The surface this antibody Fv covers is a patch of β-strands and adjoining loops on the hypervirulence associated protein TUDOR domain-containing protein from Sphingobium. All structures and outcomes described here are computed rather than measured.

The target sequence, possibly one domain of the protein, is: MPDRLHKGMRVRWNWGQGVGRGRIAACFDHQVEYRIEGMQVRRNGSRQNPACLVITDTGSEVLKLWSELSAS

The starting heavy (HC) and light (LC) variable domains are: VH: QVQLVQSGGEVKKPGASVKVSCKASGYTYDLYELSWVRQAPGQGLEWMGWIIRMFGQTNYEQKFQGRVTMTTDTSTGTAYMELRSLTSDDTAVYYCARKPLGGPVGSRDYDKEVWGQGTTVTVSS VL: DIQLTQSPDSLAVSLGERATINCKSSQSAVSPYSGKNSLAWYQQKPGQPPKLLIYWASNRASGVPDRFSGSGSGTDFTLTISSLQAEDVAVYYCQQKYGSSYTFGGGTKVDIK

In silico complex, binder last:
């Protein structure tokens, strides 16, 4: 797991023409499949690049790899 | 199955506060958005705000900002909505509603939006 | 601030006939995160809490009969009951999430003609 990674960590990511922001709720060092807002979302996490469930600042959810996230 | 059980009805005077509780029974998942929604007699539904338990993150409808506080007690699985400075316009049934925020595929409990039975608050002189 | 306008305010429909309820929003319902329409439909019978029928404009919630369908996108949405049953007498509400806030429509009462 990356050294800076922790539950509650604020993150941002590039998103369409803007920037998404939120907090990490969980991280997985393996492949995960989550139901998010009625959709099946799959990400291939690893120890070096975990899959992170992020709660956005508007209360939505996204599942992102660590490599897609920046500290905010 | 998860059920939301709310506290009993209350009668209040103008200027008082009310605190409504909402307790999950059969709790199995803790990443959720809990909304509070009210309905005045003969009127439609009015969203008041939500809380996300994991972070204590809240968002209140502008009309209620400064008068409402939403909290959770993680040790008991109980959520609270406190409304202050009551007037007769606050007479309504108050609902809590729980929307799970994702979960592992195959978990049945996280898929369901669940509503409490409602709590009647009557504000009269 | 957004406004959700439902029409009609009430309607009476014969058993087995089609009921159509409209919801129009002052702001697009498209979610910036999913690209889907953040528009839901709820049914509320007297003395009961609301029950979710449709989410993301057109997805039926678990256990909702096939006669209920949702359609539309952007600002204009429709709930259709293809063959009205006696147990469908209720008030129906649309709901939109915009930013971090939810708004309900004013409701549409459906009765048997």
């Amino acid at each position: 797991m990356p050294d800076r990674l922790h539950k509650g960590m604020r993150v941002r990511w590039n998103w369409g023409q803007g920037v998404g922001r939120g907090r990490i709720a969980a991280c997985f060092d393996h492949q995960v499949e989550y139901r998010i807002e009625g959709m099946q979302v799959r990400r291939n996490g690893s120890r070096q690049n975990p899959a992170c469930l992020v709660i956005t600042d508007t209360g939505s959810e996204v599942l992102k790899l660590w490599s897609e996230l920046s500290a905010s | 199955q998860v059920q939301l059980v709310q506290s009993g009805g209350e009668v209040k005077k103008p200027g008082a506060s009310v605190k409504v509780s909402c307790k999950a029974s059969g709790y199995t998942y803790d990443l959720y958005e809990l909304s509070w929604v009210r309905q005045a007699p003969g009127q439609g539904l009015e969203w008041m705000g939500w809380i996300i338990r994991m972070f204590g993150q809240t968002n209140y409808e502008q009309k209620f900002q400064g008068r409402v506080t939403m909290t959770t007690d993680t040790s008991t699985g109980t959520a609270y909505m406190e409304l202050r400075s009551l007037t007769s316009d606050d007479t309504a049934v108050y609902y809590c509603a729980r929307k799970p925020l994702g979960g592992p595929v195959g978990s049945r409990d996280y898929d369901k939006e669940v509503w409490g039975q409602g709590t009647t608050v009557t504000v009269s002189s | 601030d957004i406004q959700l306008t439902q029409s009609p305010d009430s309607l009476a429909v014969s058993l087995g006939e089609r009921a159509t309820i409209n919801c129009k929003s002052s702001q697009s319902a498209v979610s910036p995160y999913s690209g889907k329409n953040s528009l839901a439909w709820y049914q509320q019978k007297p003395g009961q809490p609301p029950k979710l029928l449709i989410y993301w404009a057109s997805n039926r919630a678990s256990g909702v009969p096939d006669r209920f369908s949702g359609s539309g996108s952007g600002t204009d949405f429709t709930l259709t009951i293809s063959s009205l049953q006696a147990e469908d007498v209720a008030v129906y509400y649309c709901q939109q999430k915009y930013g971090s806030s939810y708004t309900f429509g004013g409701g549409t009462k459906v009765d048997i003609k």

Numbering is sequential along each chain, and residues without HC or LC belong to the target. Initially, CDR-H3 pairs its backbone with Glu33 and Arg35, CDR-H2 covers Ala25, Ile55 and the Thr58 loop, and CDR-L1 reaches Trp15. Each mutant is compared with the parent sequence, the best design so far, which only an improvement replaces.

Together, HC p.Leu101Ile, HC p.Val105Trp, HC p.Tyr110Asp and LC p.Ser34Thr are predicted to weaken binding greatly. In the parent sequence, HC Leu101 rests on Glu61, HC Val105 pairs with the Glu33 backbone, HC Tyr110 hydrogen-bonds to Arg35, and LC Ser34 meets Met39. Tryptophan may be too bulky beside Tyr34 and Gln40, but the mutant cannot be placed reliably, and no single mutation can be blamed.

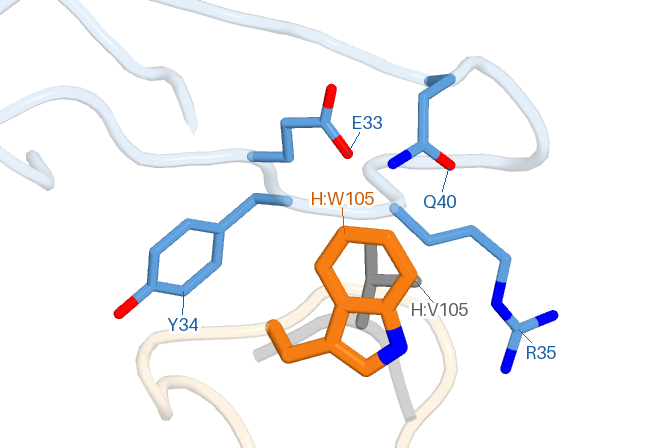
HC p.Val105Trp, with the old side chain gray, the new one orange, and target Glu33, Tyr34, Arg35 and Gln40 blue. The close-ups each come from a single predicted structure, whose polar contacts are dashed; only those that persist from model to model count as bonds in the text.

The mutant combining HC p.Gln57Arg and HC p.Tyr110Trp is modelled as affinity-lowering. It replaces a CDR-H2 glutamine bonded to the Asp57 backbone and a CDR-H3 tyrosine bonded to Arg35. Larger side chains may spoil that geometry, although the new arrangement is too uncertain to interpret.

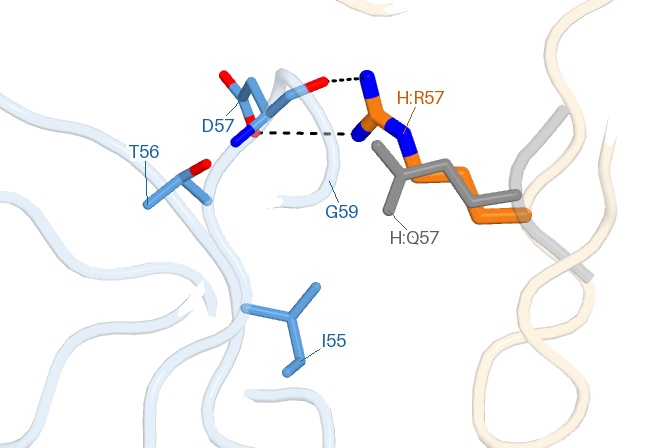
HC p.Gln57Arg beside target Ile55, Thr56, Asp57 and Gly59.

Predicted engagement by the LC p.Pro32Val mutant persists essentially unchanged. Valine lies against Trp15 as proline does, suggesting that this CDR-L1 contact does not need proline's rigid ring.

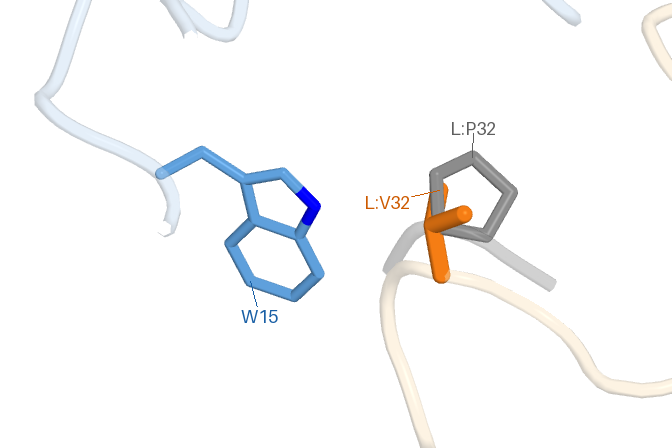
LC p.Pro32Val beside target Trp15.

Under HC p.Glu33Leu, the interface is expected to become stronger. The CDR-H1 glutamate only grazes Gly59, whereas leucine settles against it, and LC Ser34 gains a hydrogen bond to Glu37. Glycine leaves the target backbone exposed, and a nonpolar side chain can plausibly cover it without the cost of stripping water from a charge. This mutant becomes the parent sequence.

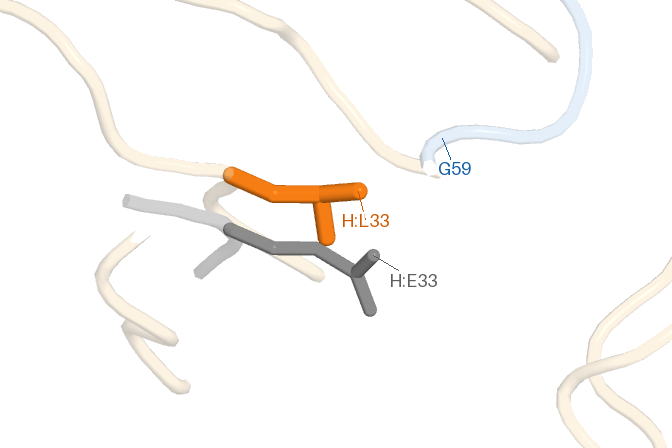
HC p.Glu33Leu beside target Gly59.

With LC p.Trp56Asn, modelled engagement likely remains steady. The CDR-L2 tryptophan lies across Glu37 and Gly38, while asparagine hydrogen-bonds to the Glu37 backbone. A polar bond seems to compensate for the lost packing, and the mutation is not kept.

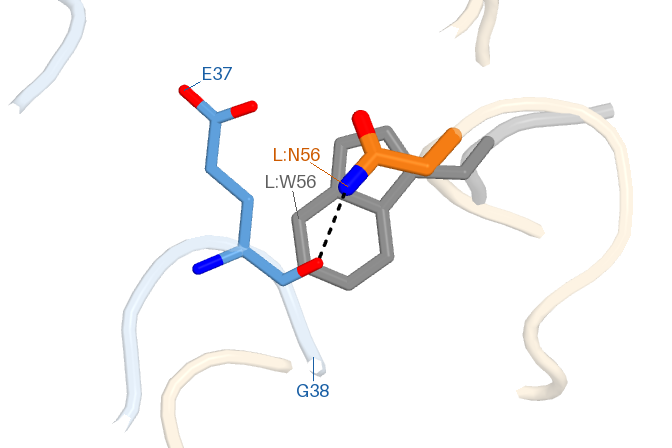
LC p.Trp56Asn beside target Glu37 and Gly38.

Pairing HC p.Leu33Phe with LC p.Tyr98Lys leaves predicted binding about as it is. Phenylalanine only skims Gly59, and the CDR-L3 lysine gives up a marginal contact with Thr58. Elsewhere, LC Tyr33 gains a hydrogen bond to Thr56 while LC Ser34 loses its bond to Glu37, so gains and losses may cancel.

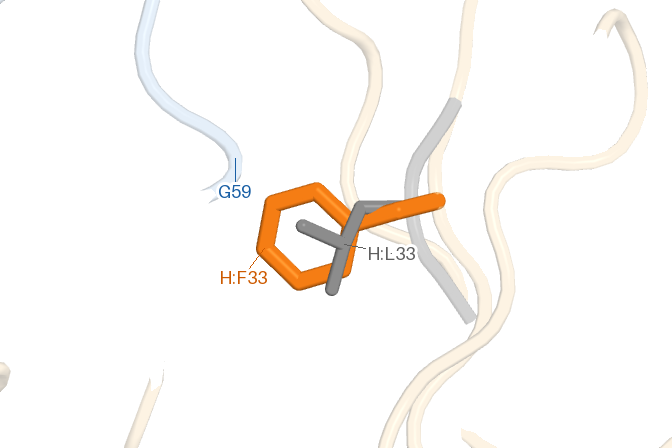
HC p.Leu33Phe beside target Gly59.

HC p.Gly102Arg is computed to be affinity-lowering. Arginine keeps the backbone bond to Glu61, hydrogen-bonds to Tyr34 and reaches Leu53. However, HC Gly103 loses its backbone pairing with Arg35, HC Pro104 leaves Tyr34, and HC Val105 leaves Gln40. Accommodating the side chain apparently displaces the neighbouring stretch of CDR-H3, costing more than the new contacts repay.

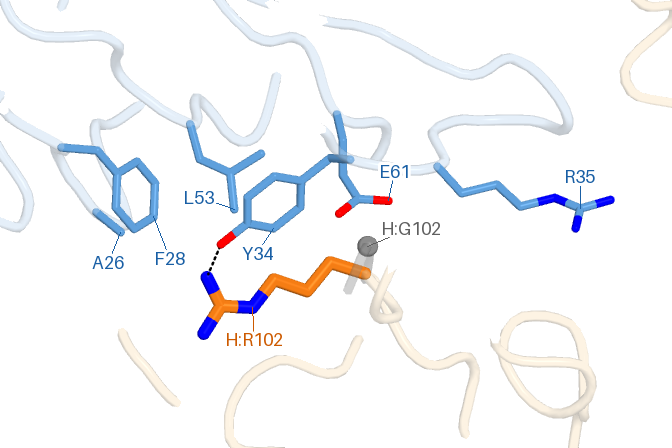
HC p.Gly102Arg among target Tyr34, Arg35, Leu53 and Glu61.

Engagement by the mutant bearing LC p.Pro32Trp and LC p.Tyr33Phe stays much the same in the prediction. Tryptophan maintains the Trp15 contact, while the ring at LC position 33 shifts from Thr56 and Val62 to Ile36, Glu37 and Val41. This region seems to offer an aromatic ring alternative resting places.

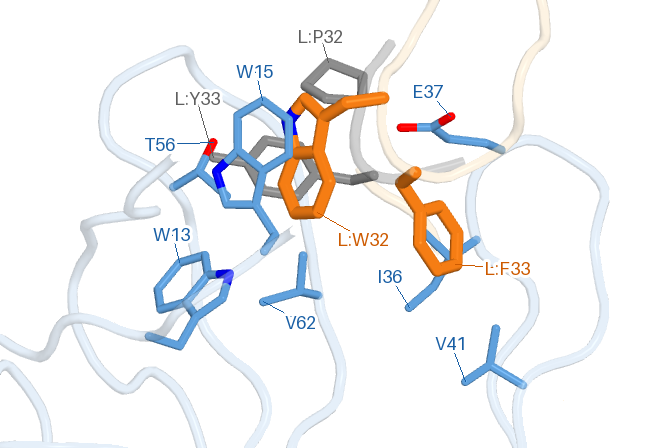
LC p.Pro32Trp and LC p.Tyr33Phe among target Trp15, Ile36, Glu37, Val41, Thr56 and Val62.

Under HC p.Trp50Tyr, the modelled interface becomes weaker. The CDR-H2 tryptophan spans Asp57, Thr58 and Gly59. Tyrosine hydrogen-bonds to their backbone but packs only against Thr58, and LC Ser34 loses its bond to Glu37. Broad coverage by the indole may be worth more here than hydrogen bonds that water could also supply.

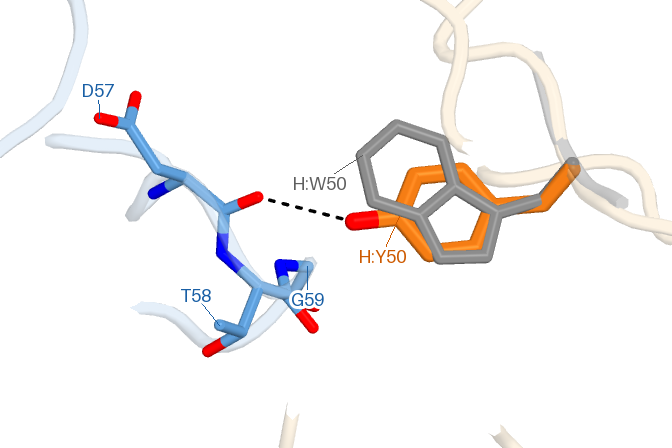
HC p.Trp50Tyr beside target Asp57, Thr58 and Gly59.

With HC p.Gly103Gln and LC p.Pro32Glu, predicted engagement likely intensifies. Both positions keep their contacts, the former pairing with the Arg35 backbone and the latter lying on Trp15. Nearby, LC Tyr33 leaves Thr56 for Ile36 and Glu37 and hydrogen-bonds to the Leu63 backbone. That reseating may explain the gain, though neither mutation can be credited alone. Both enter the parent sequence.

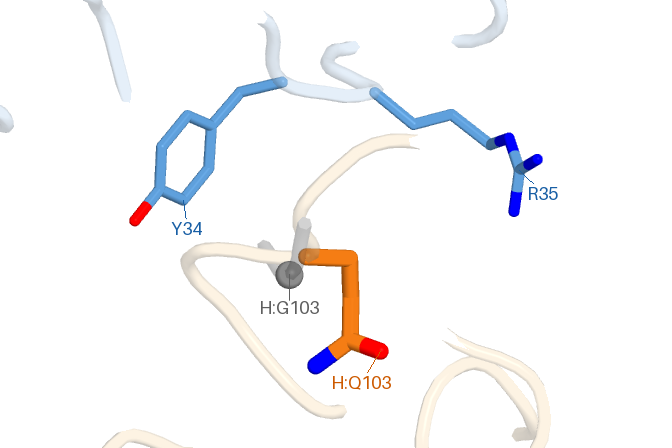
HC p.Gly103Gln beside target Tyr34 and Arg35.

Together, HC p.Leu31Thr, HC p.Arg53His, HC p.Gly106Ser and LC p.Ala29Ser strengthen predicted binding. In CDR-H1, threonine gives up leucine's contact with Ala25, retains Ile55 and hydrogen-bonds to Glu61. Its methyl and hydroxyl groups seem suited to this border between nonpolar and acidic surface. HC Gln57 also switches its bond from the backbone of Asp57 to the side chain. The other mutated residues make no lasting target contact but could shape the loops. All four mutations are carried forward.

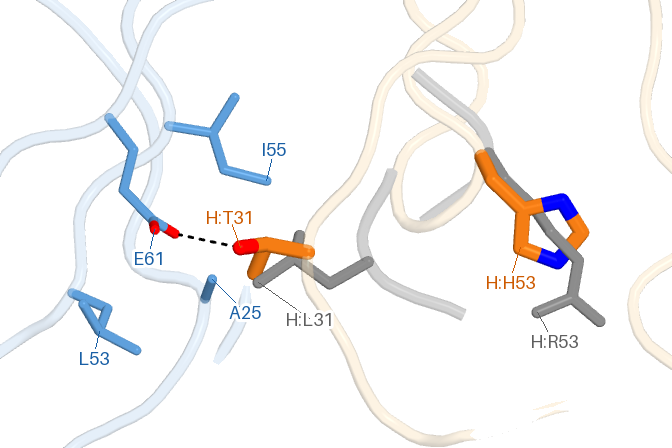
HC p.Leu31Thr and HC p.Arg53His with target Ala25, Leu53, Ile55 and Glu61.

HC p.Phe55Gly is predicted to be strongly affinity-lowering. The CDR-H2 phenylalanine covers Gly8, Arg23, Ala25 and Ile55, and glycine holds none of them. Although HC Met54 now reaches Ile55, it apparently cannot replace the ring, which behaves as a hydrophobic anchor.

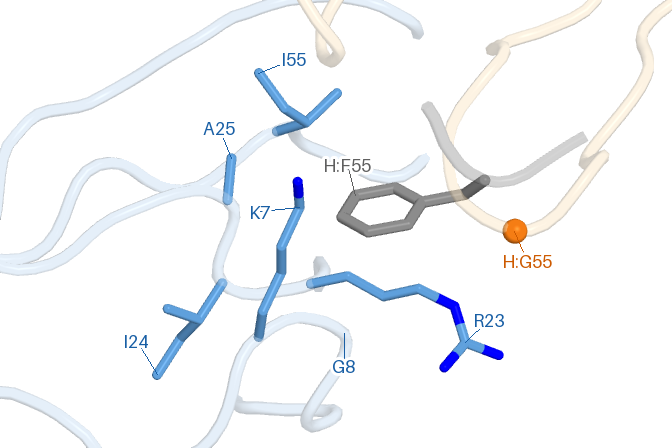
HC p.Phe55Gly among target Gly8, Arg23, Ala25 and Ile55.

Computed engagement by the mutant carrying HC p.Thr31Ile, HC p.Leu33Ile, HC p.Ile52Leu and LC p.Tyr33Thr wanes. HC Ile31 lacks the hydroxyl that bonded to Glu61, HC Ile33 scarcely reaches Gly59, and HC Leu52 preserves the Ile55 contact. LC Thr33 keeps Val62 and trades the Leu63 backbone bond for one to Glu61, but surrenders Trp15, Ile36, Met39 and Val41. Losses on either chain could be responsible.

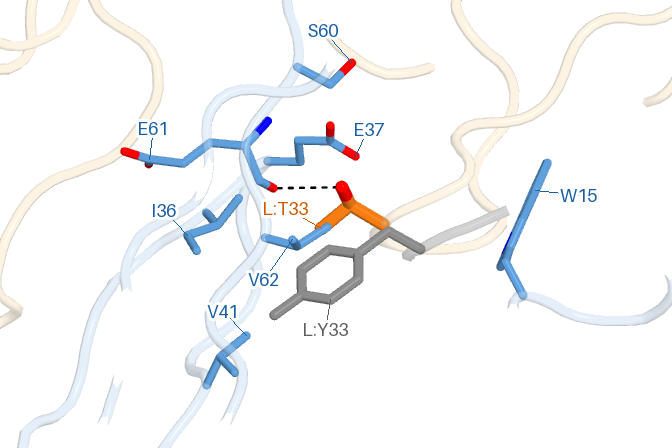
LC p.Tyr33Thr among target Trp15, Ile36, Glu37, Val41, Glu61 and Val62.

Under HC p.Leu33Ile, HC p.Pro104Val, LC p.Glu32Gly and LC p.Lys97Ser, the interface is expected to become much weaker. The HC replacements still meet Gly59 and Tyr34, respectively. LC Gly32, however, loses glutamate's packing and hydrogen bond with Trp15, and LC Ser97 loses lysine's bond to the Thr58 backbone. HC Thr31 also releases Glu61. The shortened LC side chains are plausible causes, though neither is tested alone.

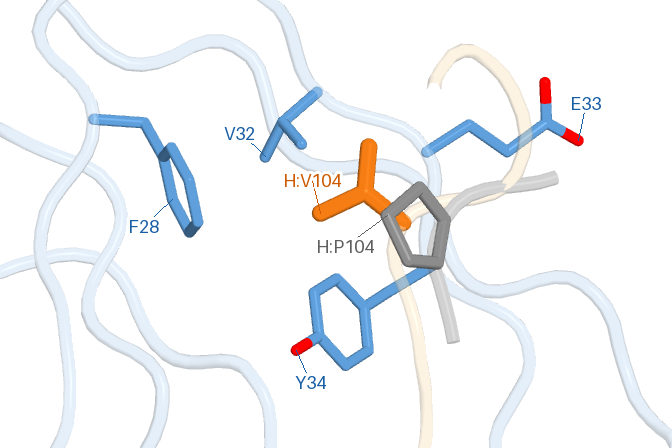
HC p.Pro104Val beside target Phe28, Val32, Glu33 and Tyr34.

With HC p.Phe55Ile, HC p.Gly102Leu, HC p.Asp109Asn and LC p.Ser100Thr, modelled engagement likely fades sharply. HC Ile55 retains only Arg23 from the phenylalanine's patch. HC Leu102 adds packing against Leu53, Ile55 and Glu61, but HC Thr31 loses Glu61, perhaps through crowding. LC Thr100 loosens the Thr58 contact, and HC position 109 stays off the target. The result agrees with the single mutations at HC positions 55 and 102, without apportioning the loss.

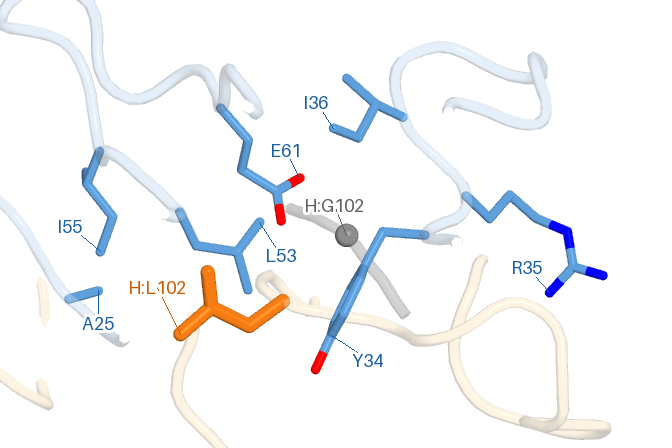
HC p.Gly102Leu among target Tyr34, Leu53, Ile55 and Glu61.

The best design overall carries HC p.Leu31Thr, HC p.Glu33Leu, HC p.Arg53His, HC p.Gly103Gln, HC p.Gly106Ser, LC p.Ala29Ser and LC p.Pro32Glu. Its predicted binding is far better than that of the starting antibody, and its interface is modelled with confidence.

Its sequence is: VH: QVQLVQSGGEVKKPGASVKVSCKASGYTYDTYLLSWVRQAPGQGLEWMGWIIHMFGQTNYEQKFQGRVTMTTDTSTGTAYMELRSLTSDDTAVYYCARKPLGQPVSSRDYDKEVWGQGTTVTVSS VL: DIQLTQSPDSLAVSLGERATINCKSSQSSVSEYSGKNSLAWYQQKPGQPPKLLIYWASNRASGVPDRFSGSGSGTDFTLTISSLQAEDVAVYYCQQKYGSSYTFGGGTKVDIK

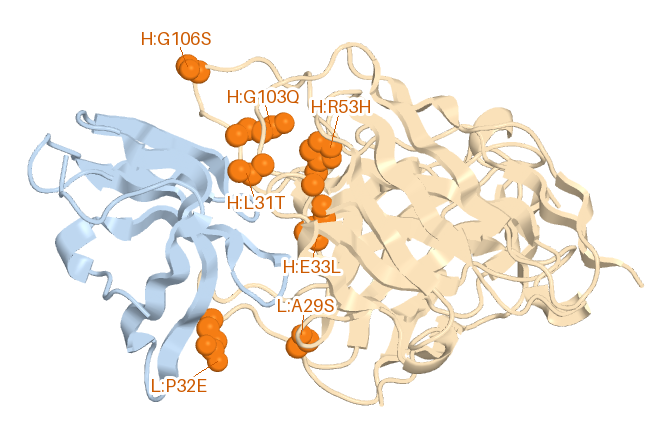
The final complex, with the target pale blue, the binder pale orange, and side chains that differ from the start as orange spheres.

Against this target, the predictions favor broad aromatic side chains in CDR-H2: HC Phe55 over Ala25 and Ile55, and HC Trp50 over Thr58 and Gly59, with nonpolar HC Leu33 alongside. They also favor a CDR-H3 whose backbone bonds to Glu61, Arg35 and Glu33, with glycine at HC position 102, although HC position 103 accepts glutamine.

Evidence from combined mutations supports, less directly, a small hydroxyl-bearing residue at HC position 31 facing Glu61, an aromatic ring at LC position 33 near Ile36 and Val62, and LC Lys97 reaching the Thr58 backbone. LC position 32 tolerates varied side chains that meet Trp15, with glutamate in the best design, and LC position 56 accepts either tryptophan or asparagine. The predictions disfavor shrinking the CDR-H2 aromatics, putting bulk at HC position 102, and adding contacts at the expense of the CDR-H3 backbone pairing.